Scientist: The target is an alpha/beta hydrolase family esterase from Roseobacteraceae: MVAPSGLPWADGKPADWSVRDGWNTYPRNDREFLRAVLADAAERAGVDPDGLLLSGFSRGGSMVWDVACQAPEFAAGYAAVSGGFWLPMTRSCKGPVRLLHIHGFADAVVPLEGRAIPGASVVQADIWEGLQLWRRENGCPSNAAEHEAAGSFWRKRWDCEAGGLELILHKGGHGLPKGWSTMALDWFERPEN

The starting design is a 63-residue minibinder: MSRTLIVTFRVGGLSVILLFMFPPRDDDRETVEEFEFRFRGKTVTITLRDRRDDVSADVRISS

Predicted structure:
């Protein structure tokens, strides 16, 4: 019989909940709210930060990048799907992180090149420039140490001085590609050294 | 109305926090997406339900 200490709560039942509407509002109070909600969720789960993976999709992927940048000690790994920084893009972060980024090559909602949203004050930043920032923060060389193409996926991994950086591109659009969660967990399980 | 889900669970010593954002809907349909993966001998199934007035998630962990 397995002791319940290895599960989010007794009986292995899940924990989930909704964030209030504050995520759609600008300015910074929404970030502080999100950080408090994430810290509360981590505390309730009894988590060791060294065993915590933070992941998210679309706007949630953008939040993953923001948390990684502003609070790199929050989780051991960060896996973002189809989301990145918005403008104005930060020029630096508070430390290196272990980051996986998954993105559709044909994504027209959060295009790799970035886009201005017509009639809005919000501009989605260039994902490639965001990845350059992560390479600088982690001390990664310009060239990837490893790359491969397998099926509908293209993967790159850099050997960084600290943290880590991996990019997975798929040929689809804005969405969670089949197998994304397995790819993120397999990535997280690989040792940094 | 909240269109953001924060899903938390723990499996095999790994703690996971997932952030989902759903775009606004102007219909009454329900979209259901399901993700499944294995980790340390456990199967984790996440079911996301997206309705105009509500978003929710269910996480099942089984052997």
């Amino acid at each position: 019989m397995v002791a319940p200490s290895g599960l989010p709560w007794a009986d292995g039942k899940p924990a989930d909940w909704s964030v209030r509407d504050g995520w759609n509002t600008y300015p910074r109070n929404d970030r502080e709210f999100l950080r408090a909600v994430l810290a509360d969720a981590a505390e309730r789960a009894g988590v060791d930060p060294d065993g915590l993976l933070l992941s998210g999709f679309s706007r949630g992927g953008s939040m993953v990048w923001d948390v990684a940048c502003q609070a790199p000690e929050f989780a051991a790994g960060y896996a973002a799907v189809s989301g990145g920084f918005w403008l104005p893009m930060t020029r630096s972060c508070k430390g290196p992180v272990r980051l996986l980024h998954i993105h559709g090559f044909a994504d027209a909602v959060v295009p790799l090149e970035g886009r201005a949203i017509p009639g809005a004050s919000v501009v989605q930043a260039d994902i490639w420039e965001g990845l350059q920032l992560w390479r600088r923060e982690n001390g990664c060389p310009s060239n990837a140490a490893e790359h491969e193409a397998a099926g509908s996926f293209w993967r790159k991994r850099w050997d960084c001085e600290a943290g880590g950086l991996e990019l997975i591109l798929h040929k689809g659009g804005h969405g969670l590609p089949k197998g994304w969660s397995t790819m993120a967990l397999d990535w997280f399980e690989r040792p940094e050294n | 109305m909240s269109r953001t889900l924060i899903v938390t669970f723990r499996v095999g010593g790994l703690s996971v926090i997932l952030l989902f954002m759903f775009p606004p809907r102007d219909d009454d349909r329900e979209t259901v997406e399901e993700f499944e993966f294995r980790f340390r001998g456990k199967t984790v199934t996440i079911t996301l339900r997206d309705r105009r007035d509500d978003v929710s998630a269910d996480v099942r962990i089984s052997s």

Where does it sit?

Colleague: Its second strand pairs with the target's strand from Leu53 to Phe57. Its first runs alongside target Ala15 and Trp17, and its third lies against the helix bearing Trp180 and Leu185. All structures and binding effects here are computed, not measured.

Scientist: Imagine a mutant with Val16Ser and Val55Ala. Binder Val16, in strand two, grazes target Leu52 and Leu53, while Val55, in strand five, has no steady partner. How would predicted affinity compare?

Colleague: It comes out lower, with no reliable pose, so the starting design remains the current lead. Valine favors strands, and losing both may weaken the binder's sheet.

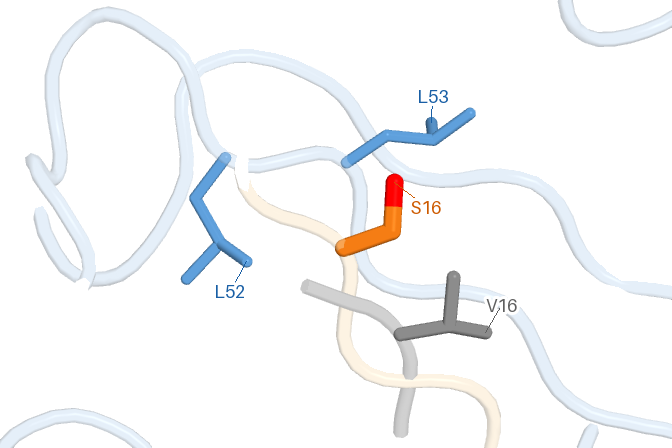
Val16Ser near target Leu52 and Leu53, with the old side chain gray, the new one orange and target residues blue. Only one of the repeated predictions is pictured each time, with dashes for its possible hydrogen bonds; some don't hold up in repeat predictions, and the text doesn't count them.

Scientist: I'm curious whether Phe9Glu with Leu19Ile is predicted to bind more firmly. Binder Phe9, in strand one, has no steady contact. Leu19, in strand two, rests on target Leu54, Gly60 and Met63, with backbone hydrogen bonds to Ser55 and Phe57.

Colleague: No, less firmly, and the modelled pose is uncertain. Either the new charge or the changed branching could be responsible.

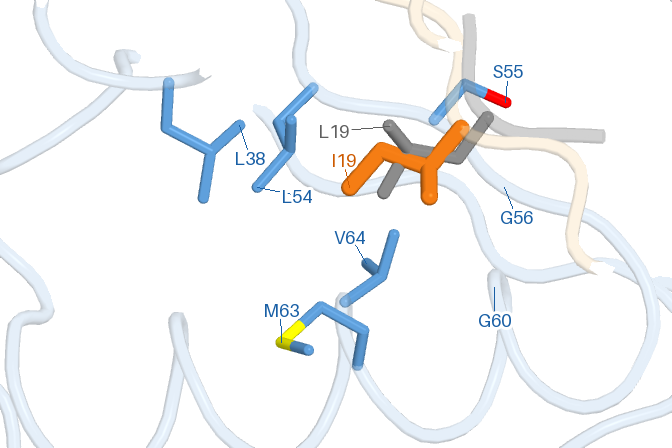
Leu19Ile among target Leu54, Ser55, Gly60 and Met63.

Scientist: Binder Thr8, in strand one, makes a backbone hydrogen bond with target Ala15. Weaker or stronger in the prediction with Thr8Leu?

Colleague: Much stronger, making this the current lead. The binder shifts, and Leu8 brushes target Ala41, Ala45 and Val47, while binder Phe20 leaves target Leu176 and Phe37 leaves Thr182. Leucine plausibly suits that nonpolar patch, though such light contacts hardly explain the size of the gain.

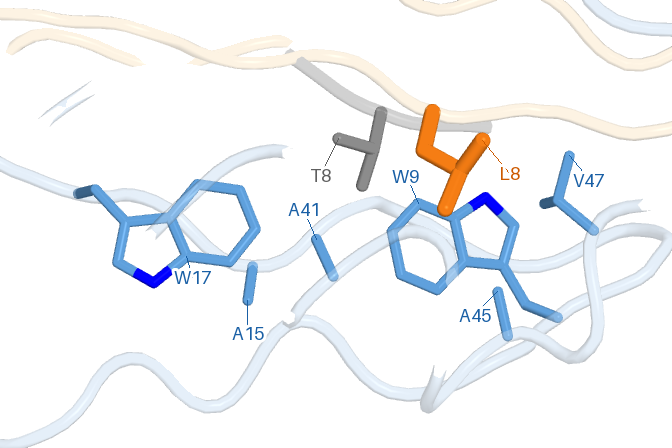
Thr8Leu near target Ala15, Ala41, Ala45 and Val47.

Scientist: Is the binder expected to be worse after Leu19Ser? Leu19 now sits against target Gly60 and Met63, with the same backbone bonds.

Colleague: Yes, it is predicted to bind far worse. Serine keeps the backbone bonds but loses both packing contacts, and binder Phe20 comes off target Phe57. Strand pairing apparently needs a nonpolar side chain filling this spot too.

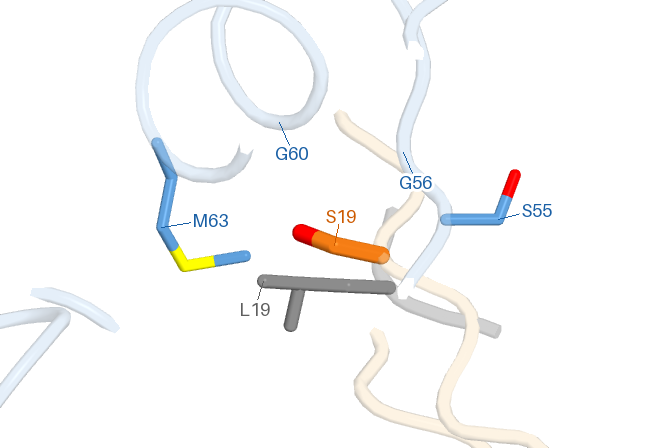
Leu19Ser beside target Ser55, Gly60 and Met63.

Scientist: Picture the current lead with Ser15Arg and Phe37Leu. Binder Ser15, in strand two, touches target Val47 and Leu52 and pairs its backbone with Gly51 and Leu53. Phe37, in strand three, lies on target Ser181 and Leu185. What happens to computed affinity?

Colleague: It falls sharply. Both positions keep their partners, and Arg15 adds target Trp9. In the shifted pose, binder Arg10 also reaches Trp9 and Phe20 regains Leu176, but Leu19 loses Met63. A bulky charge may unsettle the pairing, or leucine may cover the helix less well.

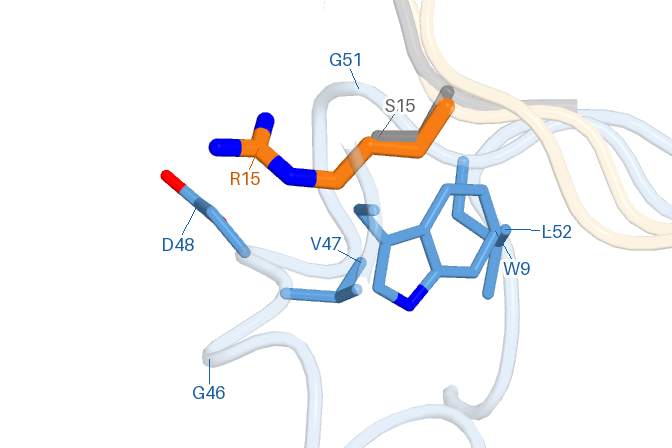
Ser15Arg near target Trp9, Val47, Gly51 and Leu52.

Scientist: Would Phe37Arg alone, changing that ring against target Ser181 and Leu185, give a firmer predicted hold?

Colleague: No, a far looser one, without a dependable pose. A charged side chain is probably a poor substitute for a ring against nonpolar Leu185.

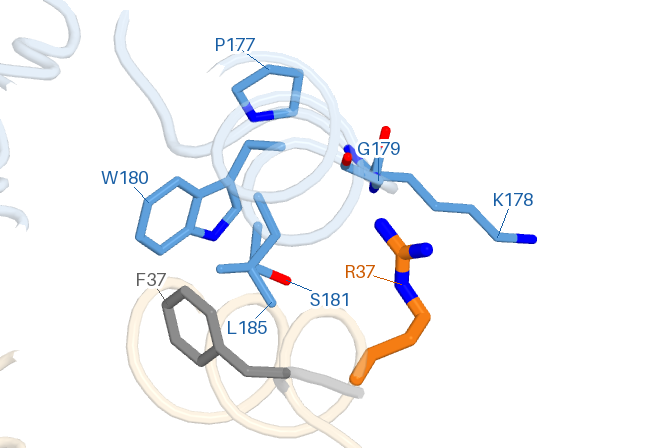
Phe37Arg laid onto the earlier design's pose, near target Trp180, Ser181 and Leu185.

Scientist: In strand one, binder Ile6 contacts target Leu38, and Phe9 still has no steady partner. Does Ile6Arg with Phe9His model as weaker or stronger?

Colleague: Much weaker, with no convincing placement. Making two hydrophobic positions polar could spoil the Leu38 contact, the binder's fold, or both.

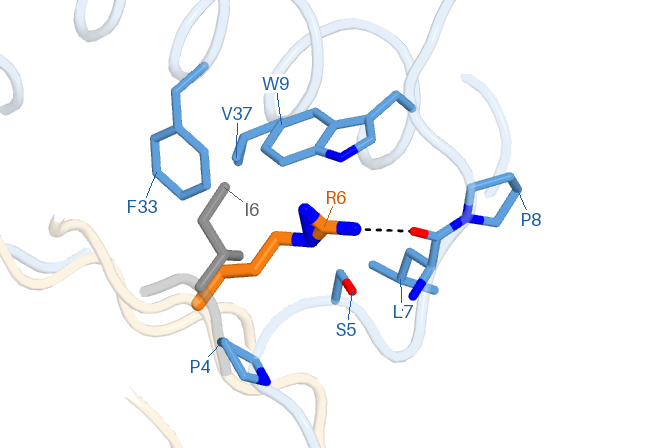
Ile6Arg near target Trp9, Phe33 and Val37.

Scientist: Is predicted binding worse with Leu19Ser and Val59Arg together? Binder Leu19 covers target Gly60 and Met63, while Val59, in strand five, has no steady contact.

Colleague: Yes, far worse, and no trustworthy pose emerges. Leu19Ser is already costly alone, and Val59Arg does not rescue it.

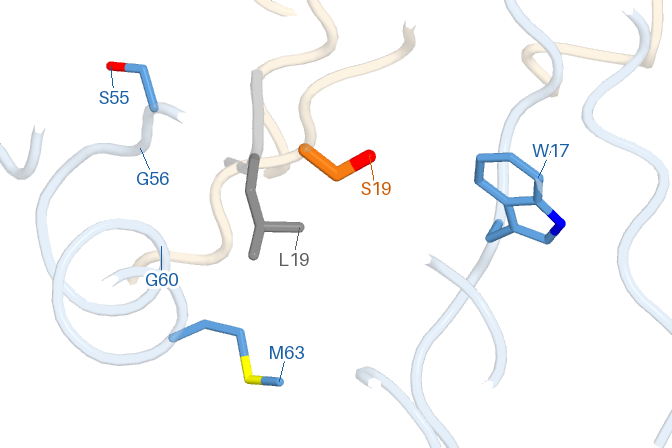
Leu19Ser laid onto the earlier design's pose, near target Ser55, Gly60 and Met63.

Scientist: Suppose the mutations are Met21Arg and Phe37Leu. Binder Met21, in strand two, rests on target Arg59 and Gly60, and Phe37 on Ser181 and Leu185. How does modelled affinity compare?

Colleague: It is much lower, and the pose moves. Leu37 keeps its partners, while Arg21 lies against target Arg59, positive beside positive. Repulsion seems likely, but Phe37Leu appears in an earlier losing mutant too, so the blame is unresolved.

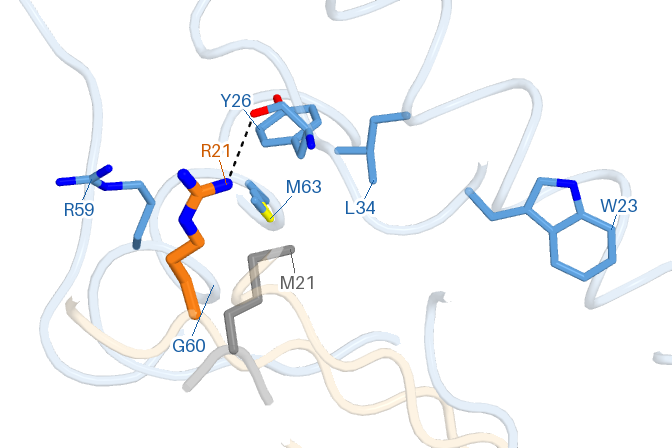
Met21Arg near target Leu34, Arg59 and Gly60.

Scientist: I wonder whether Glu36Leu with Phe37Tyr is expected to grip more firmly. In strand three, binder Glu36 skims target Ser181, beside Phe37's contacts with Ser181 and Leu185.

Colleague: No, far less firmly in the prediction. The binder adopts a different pose, where Leu36 has no steady partner and Tyr37 just grazes target Met1. The added hydroxyl may fit the helix poorly, or the lost glutamate may matter.

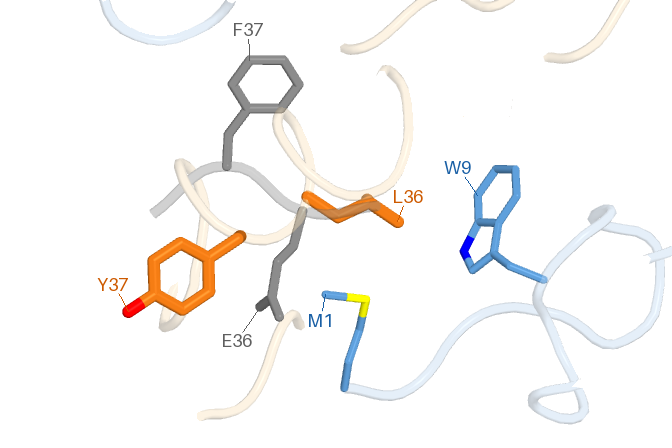
Phe37Tyr and Glu36Leu near target Met1 and Trp9, with the old binder laid onto the new pose.

Scientist: Predicted weaker or stronger with Phe9Gln alone, where binder Phe9 makes no lasting target contact?

Colleague: Much weaker. Gln9 has no steady partner either. As the binder shifts, its Leu8 settles on target Val47 and Arg10 bonds to Ala45's backbone, but Phe20 loses Phe57 and Phe39 loses Glu189. The ring may support the binder's own structure, which would also fit the losses involving glutamate and histidine here.

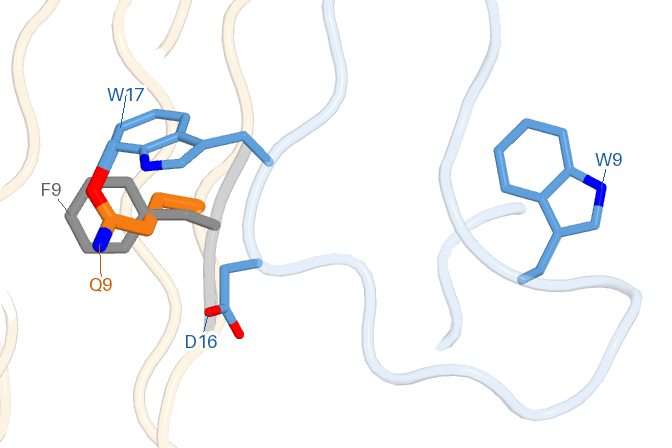
Phe9Gln near target Trp9, Asp16 and Trp17.

Scientist: Binder Ser2, in a loop, hydrogen bonds to target Arg59, and Phe39, in strand three, leans on target Glu189. Do Ser2Asp and Phe39Val make a worse binder in the model?

Colleague: No, it is predicted to bind better and becomes the current lead. Asp2 lies against Arg59 and forms a salt bridge, while Val39 contacts target Leu185. Opposite charges and a nonpolar pairing both make sense, though neither can take the credit alone.

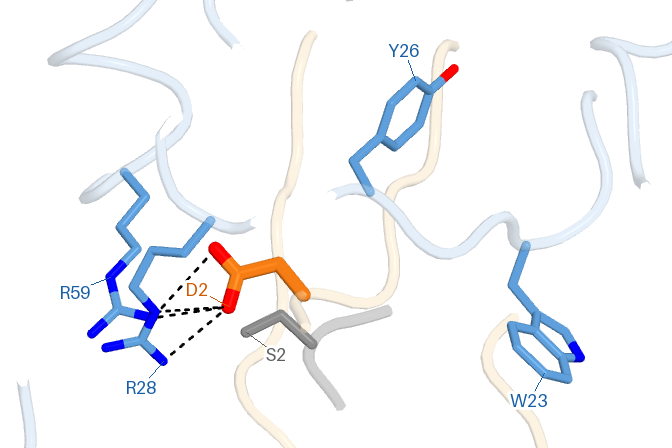
Ser2Asp near target Trp23, Tyr26, Arg28 and Arg59.

Scientist: Imagine adding Ile6Val and Leu19Ile. Binder Ile6 touches target Leu38. Leu19 now contacts target Leu38, Leu54, Gly60 and Met63, with its usual backbone bonds. Where would predicted affinity land?

Colleague: Roughly unchanged, so the current lead stays. The pose shifts, Val6 meets target Trp17, and Ile19 keeps everything except Met63. Similar hydrophobic residues seem tolerated, hinting that Phe9Glu is the larger problem in the earlier Leu19Ile mutant.

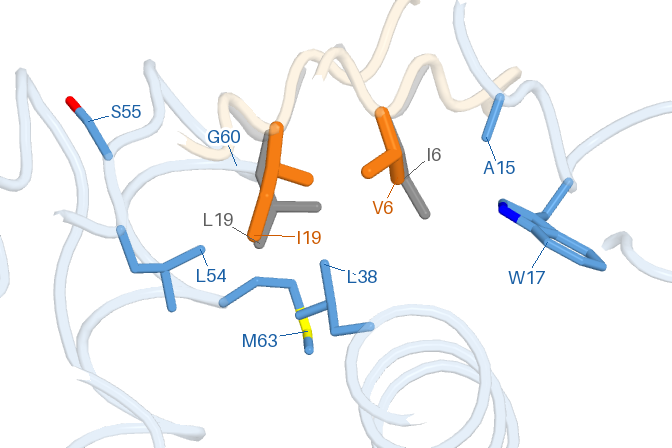
Leu19Ile and Ile6Val among target Trp17, Leu38, Leu54, Gly60 and Met63.

Scientist: Do Glu33Arg and Lys42Leu leave the target more firmly bound in the model? Binder Glu33, in strand three, brushes target Leu176, and Lys42, in strand four, has no steady partner.

Colleague: Yes, predicted binding is firmer, and this becomes the current lead. Arg33 only skims target Phe57 and Leu176, and Leu42 grazes Ala15. However, the binder shifts: its Ile6 and Leu8 form backbone bonds with target Arg20 and Ser18, and Phe9 rests on Trp17. The gain may come from that pairing, though which mutation promotes it is unclear.

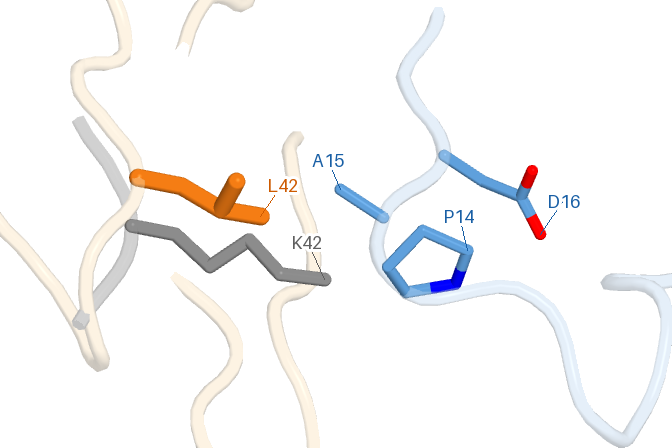
Lys42Leu near target Pro14, Ala15 and Asp16.

Scientist: Binder Glu36 now hydrogen bonds through its backbone to target Ser181. Is Glu36Asp expected to be weaker or stronger?

Colleague: Neither, so the current lead stands. Asp36 keeps the bond, presumably because a backbone contact depends little on side-chain length.

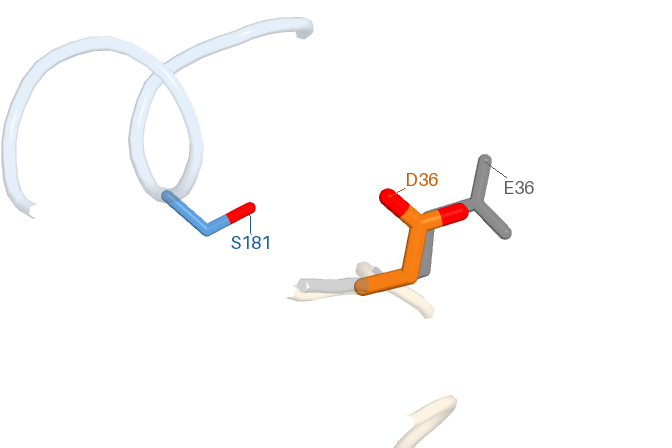
Glu36Asp beside target Ser181.

Scientist: Which design is best overall?

Colleague: The one carrying Ser2Asp, Thr8Leu, Glu33Arg, Phe39Val and Lys42Leu. It is predicted to bind far better than the start, with a confidently modelled interface: MDRTLIVLFRVGGLSVILLFMFPPRDDDRETVREFEFRVRGLTVTITLRDRRDDVSADVRISS

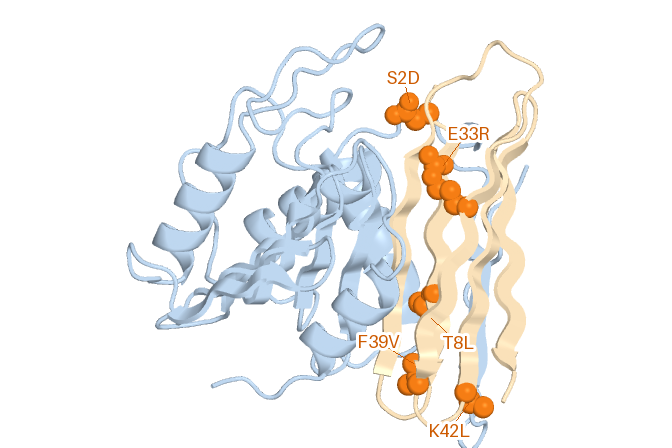
The final complex, with the target pale blue, the binder pale orange and side chains that differ from the start as orange spheres.

Scientist: What does this target want from a binder?

Colleague: The predictions favor two paired strands: binder positions 6, 8 and 10 along target Arg20, Ser18 and Asp16, and positions 15, 17 and 19 along Gly51 to Ser55. Those strands carry hydrophobic side chains: leucine at 8 near target Ala45, phenylalanine at 9 on Trp17, isoleucine at 17 on Leu52, Leu54 and Phe74, and leucine or perhaps isoleucine at 19 by Gly60. Against the target's helix, they favor keeping binder Phe37 on Leu185, while position 36 accepts either acid. Near target Arg59, aspartate at 2 and methionine at 21 look suitable, though neither is varied alone. They disfavor polar replacements at 9, serine at 19, arginine at 37 and, less certainly, positive charge beside Arg59.